A nanobody against DprA, mutation by mutation

The surface covered by this nanobody lay on DNA processing protein DprA from Alphaproteobacteria. It combined an extended loop with exposed backbone, a leucine-rich hydrophobic patch, and charged residues, many of them arginines.

The target sequence: MLSIDAAAANDRGPRINYAGDLNILGRPAIAVIGARDASEDGKHRSYQLGKQLASRGITVVSGLAAGIDRNALEGAIQAGGKVAAVIGTPIDTAYPAANKRLQELIAANHLLVSQFPNGSRVFPSNFPARNRTMAALTDASVIIEASESSGTLHQAAECKRLGRWLVIAKNMLDNHRAEWPKKFLSYEKCHVLVNTDKLLEAVYGI

The starting nanobody: QVQLQESGGGLVQPGGSLRLSCAASGTFPPNSLLGWYRQAPGKERELVASISSAGVTAYAESVEGRFTISRDNVKNTLYLQMNSLKPEDTAMYYCRDIRSTSWGQGTQVTVSS

Predicted starting complex, target first:
């Protein structure tokens, strides 16, 4: 038998399945993520950041979860920008079901990505894995709102592990909001979000 | 900035194989998302395959199962193994960080019976 192991030694990460325009991967990309049950203020900030990033030619990426994730994608789409969704289900399965139509729009007009083959079961472990893949495919991840128990903290940790930018909304540092940001503030590529211009200067030098 | 040079193209019969190489003048940035593009005459350039520093790969549907992208971060070299080549794969092939704006000279792949 021919040795295939040597040829595959450098392909240790997941292979993604996709629908839509693969050329979107060639654009600057920032993930915007956070709580599924976000505050109205959090949803508004997510939507506005999505619009602002899209207006600057940045692909807005999220996991297509409820709350922060959905609002960021909607803002970018409203601004006429490009988005990508990195999901924890096979391409043809929507979770949450309420996001099915948005998932279909993204698959048709943008980029929908999944590391999970069609026909595979959906496990809870898919979602942390999806978050790690999202970090690997983007230049920065912005966390708008997240509790100490939020799954989005898997993506924060992966950003640090991979040397990607981690961006924390300023109000998450306010008294009594959360303790988790403290463990990331010493990371050299941790940026506190003040405004979009400062964010882009930090990540891209522009 | 890291400069990239393509090589390994050539003339091959349908069903044949080629391995393209992309050599860097320096170290790949740790966050690089590297890729191969191709451009056939009269067509726009298209992304063929990409690979992140974490090994996450993506392939254009037209080449999936036939092409394999890989990177060697020690040698700072990107590869494209192309198997089961078809006349439709005839194009100039380019490598780069897929988020950069510059292009190299490319390497020509011609698949003809």
């Amino acid at each position: 038998m021919l040795s295939i192991d040597a040829a595959a030694a450098n392909d240790r990460g997941p292979r993604i399945n996709y629908a839509g325009d693969l050329n979107i991967l060639g654009r600057p990309a920032i993930a915007v993520i956070g709580a599924r049950d976000a505050s109205e203020d959090g949803k508004h900030r997510s939507y506005q950041l999505g619009k602002q990033l899209a207006s600057r030619g940045i692909t807005v990426v999220s996991g297509l979860a409820a709350g922060i994730d959905r609002n960021a994608l909607e803002g970018a789409i409203q601004a006429g920008g490009k988005v990508a969704a990195v999901i924890g289900t096979p391409i043809d399965t929507a979770y949450p079901a309420a996001n099915k139509r948005l998932q279909e729009l993204i698959a048709a007009n943008h980029l929908l990505v999944s590391q999970f083959p069609n026909g595979s079961r959906v496990f809870p472990s898919n979602f942390p894995a999806r978050n790690r893949t999202m970090a690997a495919l983007t230049d920065a991840s912005v966390i708008i709102e997240a509790s100490e128990s939020s799954g989005t903290l898997h993506q924060a940790a992966e950003c640090k592990r991979l040397g990607r930018w981690l961006v924390i909304a300023k109000n998450m540092l306010d008294n009594h909001r959360a303790e988790w940001p403290k463990k990331f503030l010493s990371y050299e590529k941790c940026h506190v979000l003040v405004n979009t211009d400062k964010l882009l200067e930090a990540v891209y030098g522009i | 900035q890291v400069q990239l040079q393509e090589s390994g193209g050539g003339l091959v019969q349908p069903g044949g194989s080629l391995r393209l190489s992309c050599a860097a003048s320096g170290t790949f940035p740790p966050n690089s998302l590297l890729g191969w593009y191709r451009q056939a005459p009269g067509k726009e350039r298209e992304l063929v395959a990409s690979i992140s520093s974490a090994g996450v790969t993506a392939y254009a549907e037209s080449v999936e199962g036939r092409f394999t992208i890989s990177r060697d971060n020690v040698k700072n070299t990107l590869y494209l193994q192309m198997n089961s080549l078809k006349p439709e794969d005839t194009a100039m092939y380019y490598c780069r960080d897929i988020r950069s704006t510059s292009w190299g000279q490319g390497t020509q792949v011609t698949v003809s019976s």

All structures, and every rise or fall in binding, came from computation, and none was checked by experiment. Residues were numbered sequentially along each chain, without an antibody numbering scheme.

At the start, the binder's CDR2 ran along target residues G13 to I16, pairing backbone with backbone. Its framework residue L47 rested on target L22, CDR1 met target R164, and CDR3 reached target L25, G26, R27 and D139. This nanobody was the first working design, the best so far, from which each new design was made and against which it was judged. Throughout, mutated residues belonged to the binder and their contact partners to the target.

The first design combined S50->P, S52->R and T57->I in CDR2. The serines had grazed target L25 and A136, respectively, while T57 made backbone hydrogen bonds with P14 and I16. Predicted binding was greatly reduced. The binder shifted, and I57 kept the bond to target I16 but lost the one to P14, while P50 and R52 made only glancing contacts. Proline may have distorted the strand, though any of the three could have been responsible.

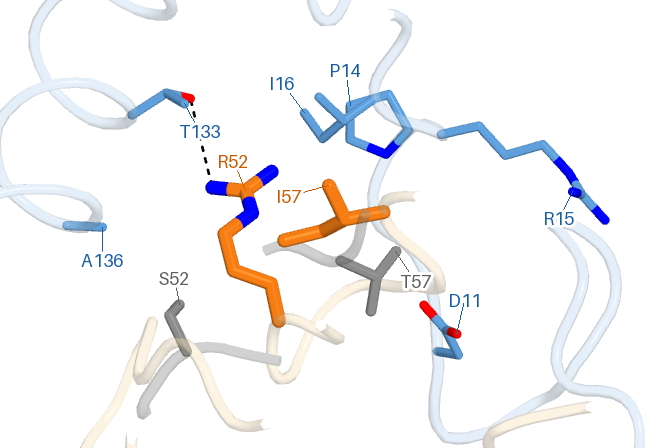
T57->I and S52->R near target P14, I16 and A136, with old side chains gray, new ones orange and target residues blue. Dashes in these pictures mark polar contacts in a single prediction; the text follows the consensus of the predictions, so the two can differ.

Next came A54->M and G55->N. A54 had rested against target L162, and G55 had shared a backbone hydrogen bond with G13. Predicted affinity decreased sharply, and the starting nanobody remained the working design. The variant could not be placed reliably on the target, so no contacts explained the loss.

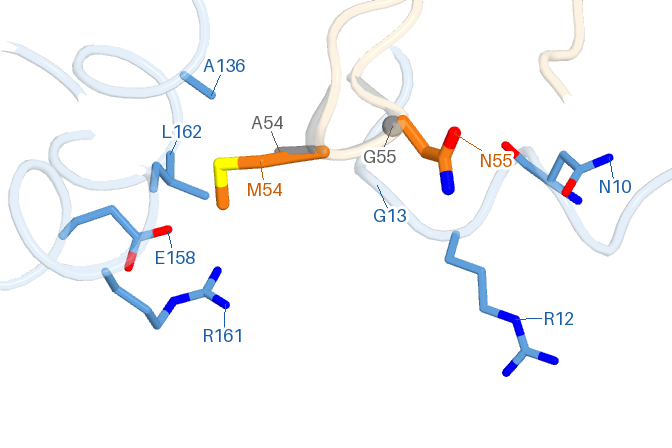
G55->N and A54->M, overlaid on the working design's pose, near target G13 and L162.

The third design changed the same positions, facing target L162 and G13, with A54->S and G55->Y. Predicted binding was improved, and this became the working design. S54 stayed against L162, while Y55 gave up the backbone bond and lay against target D11 and R12. The ring plausibly covered loop surface that glycine could not reach, although its effect was not separated from the serine's.

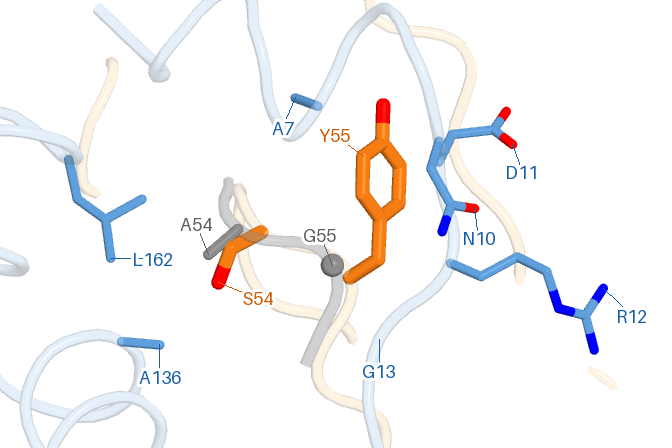
G55->Y and A54->S beside target D11, R12 and L162.

S54->T and I98->Q followed. S54 had touched target L162, and I98, in CDR3, had lain against L25 and G26. The pair was predicted to destabilize the complex and was dropped. T54 added contact with target A136, but Q98 retained only G26. Putting a polar amide beside the hydrophobic L25 may have cost more than the threonine offered.

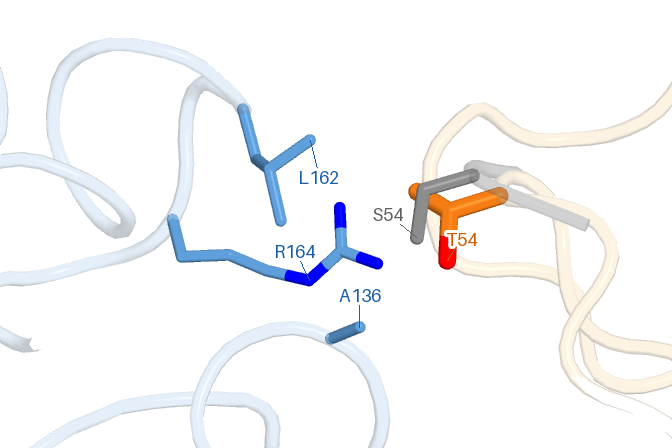
S54->T near target A136, L162 and R164.

The fifth design carried P30->S, S50->I and S54->N. The backbone of P30, in CDR1, had hydrogen-bonded to target R164, S50 had brushed L25, and S54 had touched L162. Predicted binding was essentially unchanged, so the working design stayed. I50 settled against target L25 and N54 hydrogen-bonded to E158, but binder positions 30 and 53 lost their bonds to R164. The gains and losses may have cancelled.

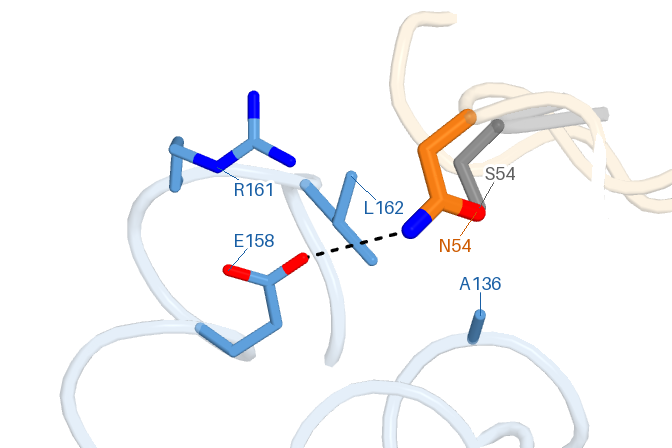
S54->N near target E158 and L162.

Then came P30->W, A58->T and Y59->W. P30 had bonded to target R164, while A58 and Y59 had leaned on I16 and R15, respectively. Predicted affinity decreased steeply, and no dependable bound structure emerged. The tryptophans might have been too bulky, but there were no contacts to support that reading.

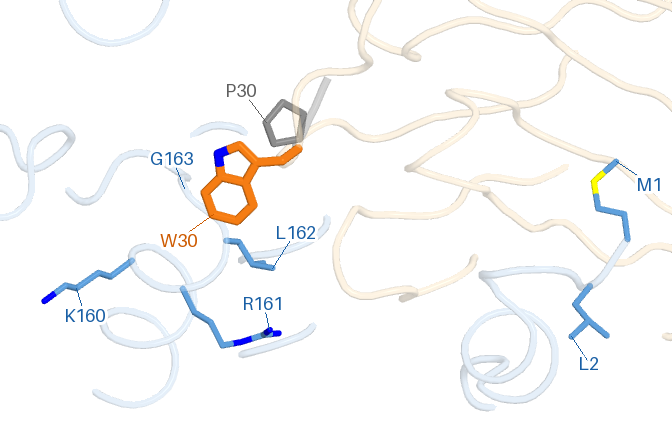
P30->W near target R161, L162 and G163.

The seventh design paired L33->F with S52->D. L33 had lightly touched target L25 and L137, and S52 had just reached A136. These mutations were predicted to destabilize the complex severely, and the binder's placement was uncertain. Crowding by the ring, or the cost of burying a carboxylate near the hydrophobic patch, remained guesses.

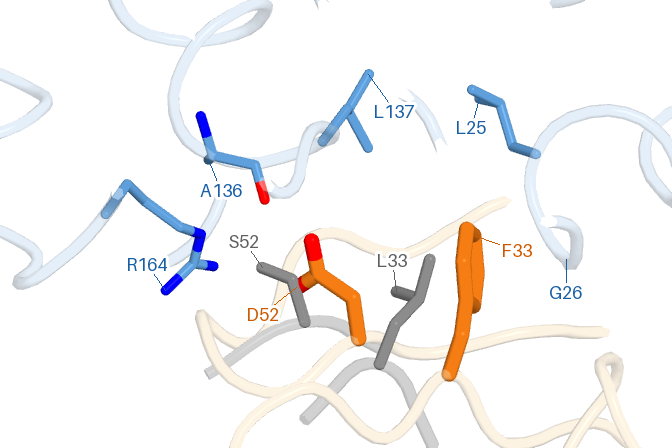
L33->F and S52->D near target L25, A136 and L137.

L33->V, S53->E and R99->Y altered all three CDRs. L33 had skimmed the hydrophobic patch, and S53 had hydrogen-bonded to target R164. R99 had formed a salt bridge with D139 and bonded to the backbone of R27 and L137. Predicted binding was much reduced, with no trustworthy structure to inspect. Tyrosine could not have kept that salt bridge, which made it a plausible but unproven cause.

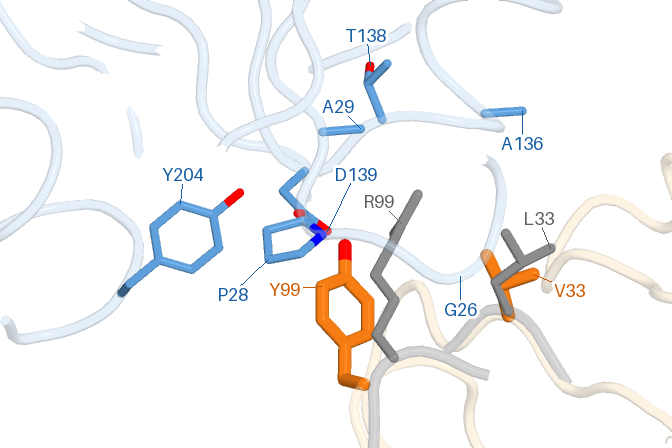
R99->Y and L33->V, overlaid on the working design's pose, near target G26, A136 and D139.

The ninth design introduced N31->Q and T57->N. N31 had lain against target R164, and T57 had held P14 and I16 through its backbone. Predicted affinity increased, and both mutations entered the working design. Q31 stayed on R164. N57 preserved the backbone pairing, added hydrogen bonds to the backbone of target G13 and P14, and touched R15. A closer hold on this loop may have helped, though the glutamine could also have contributed.

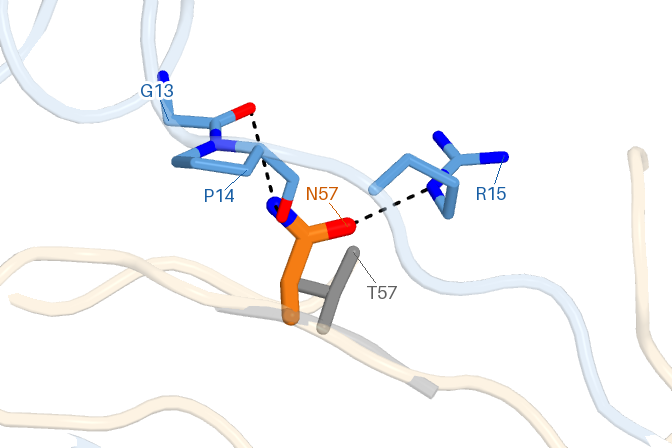
T57->N beside target G13, P14 and R15.

The next design combined the reversion N57->T with A58->V and I98->R. N57 had engaged target G13 to I16, A58 had touched I16, and I98 had covered L25 and G26. The combination was predicted to stabilize the complex and became the working design, retaining Q31, S54 and Y55.

The binder shifted, and T57 kept only the backbone pairing. V58 spread across target I16, Y18 and L22. R98 lay along target G26 and R27, bonded to the backbone of L137 and formed a salt bridge with D139, while binder R99 released the backbone of target L25 and R27. Fuller hydrophobic packing and the new charge pair were both likely contributors.

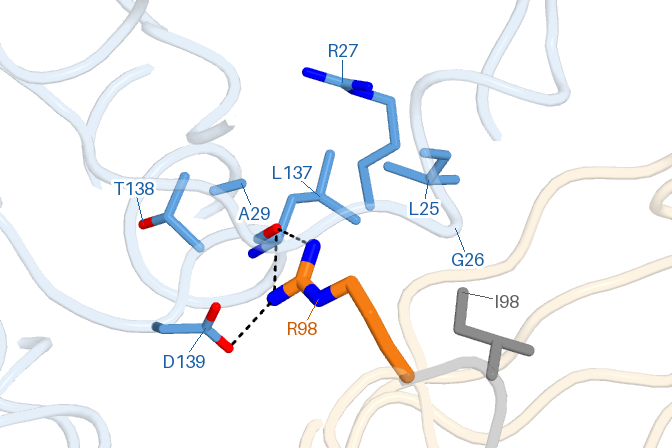
I98->R among target G26, R27, L137 and D139.

S52->N and S53->D came next. In the working design, S52 sat against target A136 and S53 hydrogen-bonded to R164. Predicted binding was strongly reduced. Yet N52 bonded to the backbone of A136, and D53 formed a salt bridge with R164. Elsewhere, binder P30, S54 and R99 lost contacts with target R164, L162 and D139, respectively. The new bonds may have come at their neighbors' expense, but the contacts did not readily explain so large a drop.

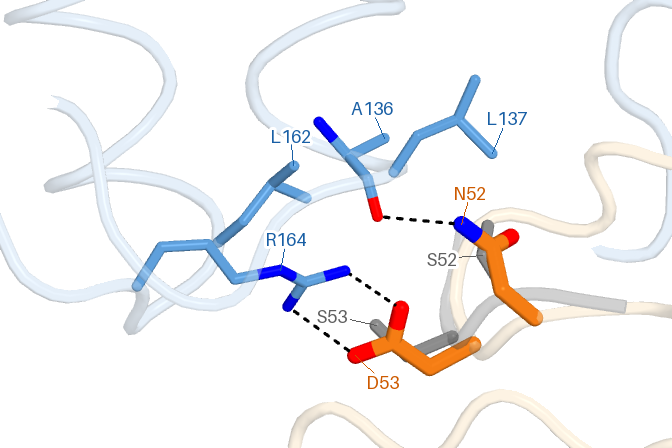
S52->N and S53->D near target A136 and R164.

The twelfth design made V56->M and R98->Y. V56 had nestled among target P14, I16 and L137, and R98 had held D139 and the L137 backbone. A large decrease in predicted affinity followed, with no reliable binding geometry. Methionine may have overfilled a snug site, and tyrosine lacked the charge to pair with D139, but neither was tested alone.

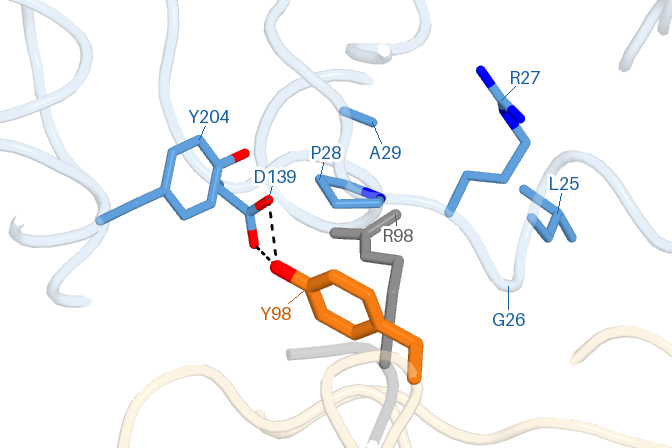
R98->Y near target G26, R27 and D139.

Another design brought together P30->Y, S53->E and Y55->E. P30 and S53 had bonded to target R164, and Y55 had covered D11 and R12 while pairing with the G13 backbone. Predicted affinity stayed about level, and the mutations were not kept. Y30 found no lasting partner, but E53 and E55 formed salt bridges with target R164 and R12, respectively. These may have offset the contacts lost, and they suggested that a negative charge at position 53 was tolerable in itself.

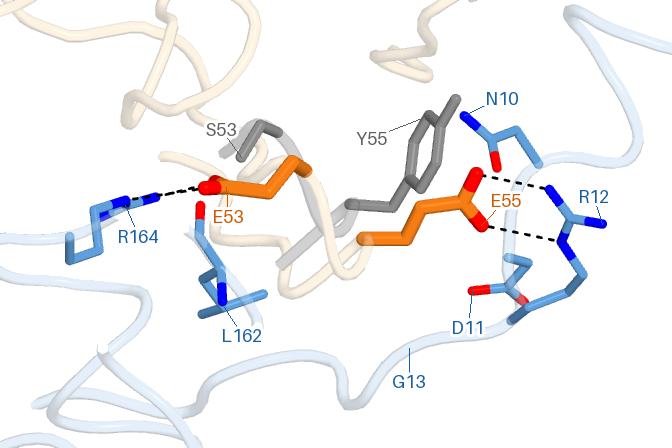
Y55->E and S53->E near target R12, L162 and R164.

The fourteenth design tried Q31->N and R98->L. Q31 had rested on target R164, while R98 had spanned G26, R27, L137 and D139. Predicted binding was reduced. N31 kept contact with R164 and added a backbone hydrogen bond to it. L98 touched target L25 and G26, as isoleucine once had, and binder R99 took over the salt bridge to D139. That may have been an incomplete substitute for R98, although the change at position 31 could also have mattered.

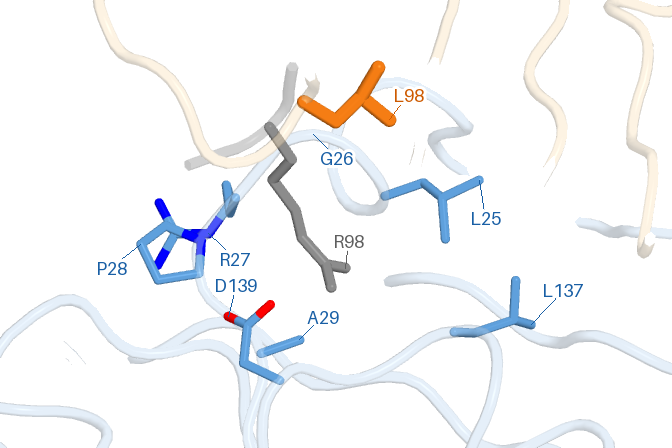
R98->L near target L25, G26 and D139.

Q31->R and T57->V followed, replacing the glutamine on target R164 and the threonine paired with P14 and I16. Together they were predicted to destabilize the complex greatly. R31 lay against target G163 and K189 instead, perhaps repelled by R164. V57 kept the backbone bonds and touched target R15, but binder Y55 lost target R12 and binder V58 lost target Y18. Like charges meeting and a looser fit of CDR2 were both possible reasons.

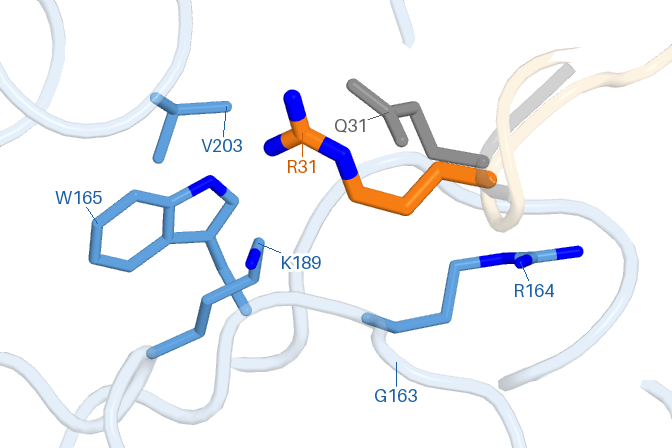
Q31->R near target G163, R164 and K189.

The sixteenth design carried P30->T and R99->K. P30 had bonded to target R164, and R99 had touched D139 and bonded to the backbone of V203. There was little change in predicted binding, and the working design stood. T30 had no persistent contact, but the backbone of binder Q31 picked up a bond to R164. K99 kept the arginine's contacts and added target Y204, so lysine seemed an adequate replacement here.

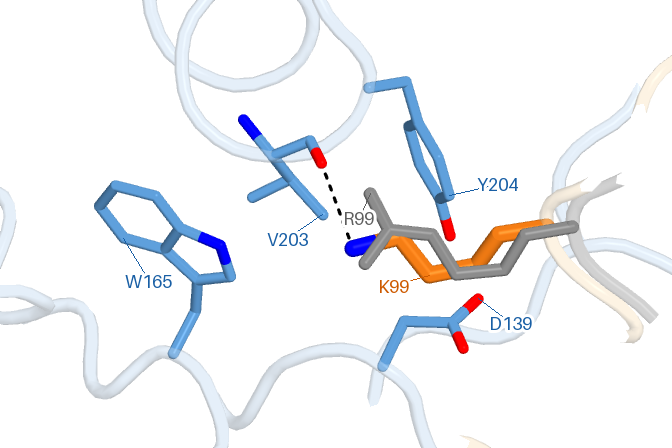
R99->K beside target D139, V203 and Y204.

Then came T57->D and R98->K. T57 had paired with target P14 and I16, and R98 had bridged to D139 and the L137 backbone. Predicted affinity decreased substantially. D57 lost the backbone pairing and scarcely reached the loop. K98 bonded to the backbone of target L25 and L137 but made no salt bridge with D139. Either loss could have been costly, and positive charge alone apparently did not reproduce arginine's geometry.

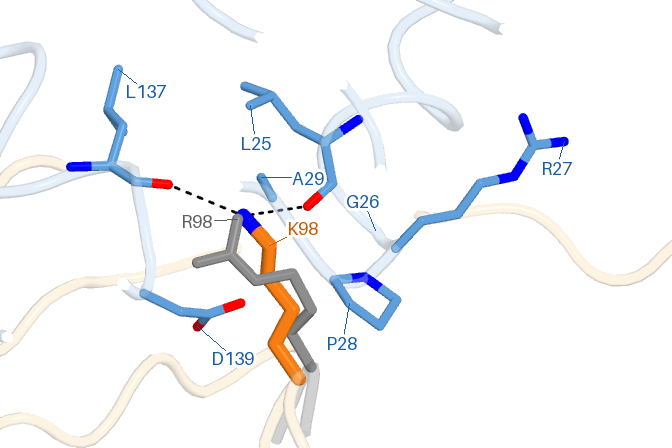
R98->K near target L25, L137 and D139.

The best design overall was the tenth, which differed from the start by N31->Q, A54->S, G55->Y, A58->V and I98->R. Its predicted binding was greatly improved over the starting nanobody, and its interface was modelled with confidence.

Its sequence: QVQLQESGGGLVQPGGSLRLSCAASGTFPPQSLLGWYRQAPGKERELVASISSSYVTVYAESVEGRFTISRDNVKNTLYLQMNSLKPEDTAMYYCRDRRSTSWGQGTQVTVSS

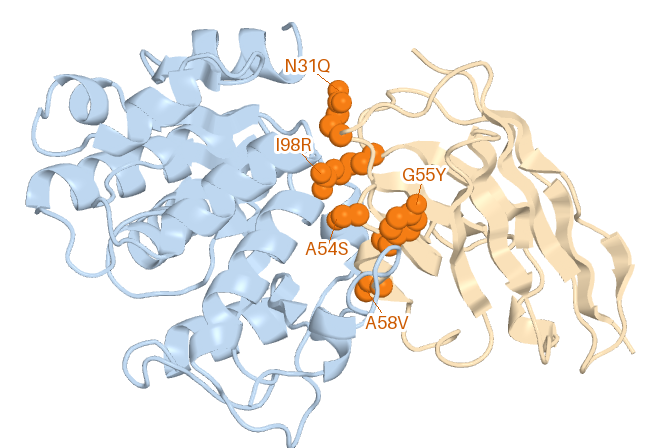
The whole final complex, with the target pale blue, the binder pale orange and side chains that differ from the start as orange spheres.

The predictions favored a binder whose CDR2 paired with the backbone of target G13 to I16. Threonine or asparagine suited binder position 57, flanked by valines at 56 and 58 that filled hydrophobic sites. Position 55 did well with tyrosine against target D11 and R12, with glutamate a possible alternative, and small serines suited 52 to 54. Binder L33 and L47 covered the leucine patch, neutral Q31 lay on target R164, and binder Y59 and E64 engaged target R15. In CDR3, the preference was for arginine at 98, reaching target D139 and the L137 backbone, beside arginine or lysine at 99.

The predictions disfavored designs that replaced R98, removed the charge at 99, put arginine at 31, enlarged 52 or 56, or placed isoleucine, valine or aspartate at 57. Each of these came with other mutations, so the warnings remained inferences. New hydrogen bonds and salt bridges did not by themselves ensure better predicted binding, especially when neighboring contacts were lost in making them.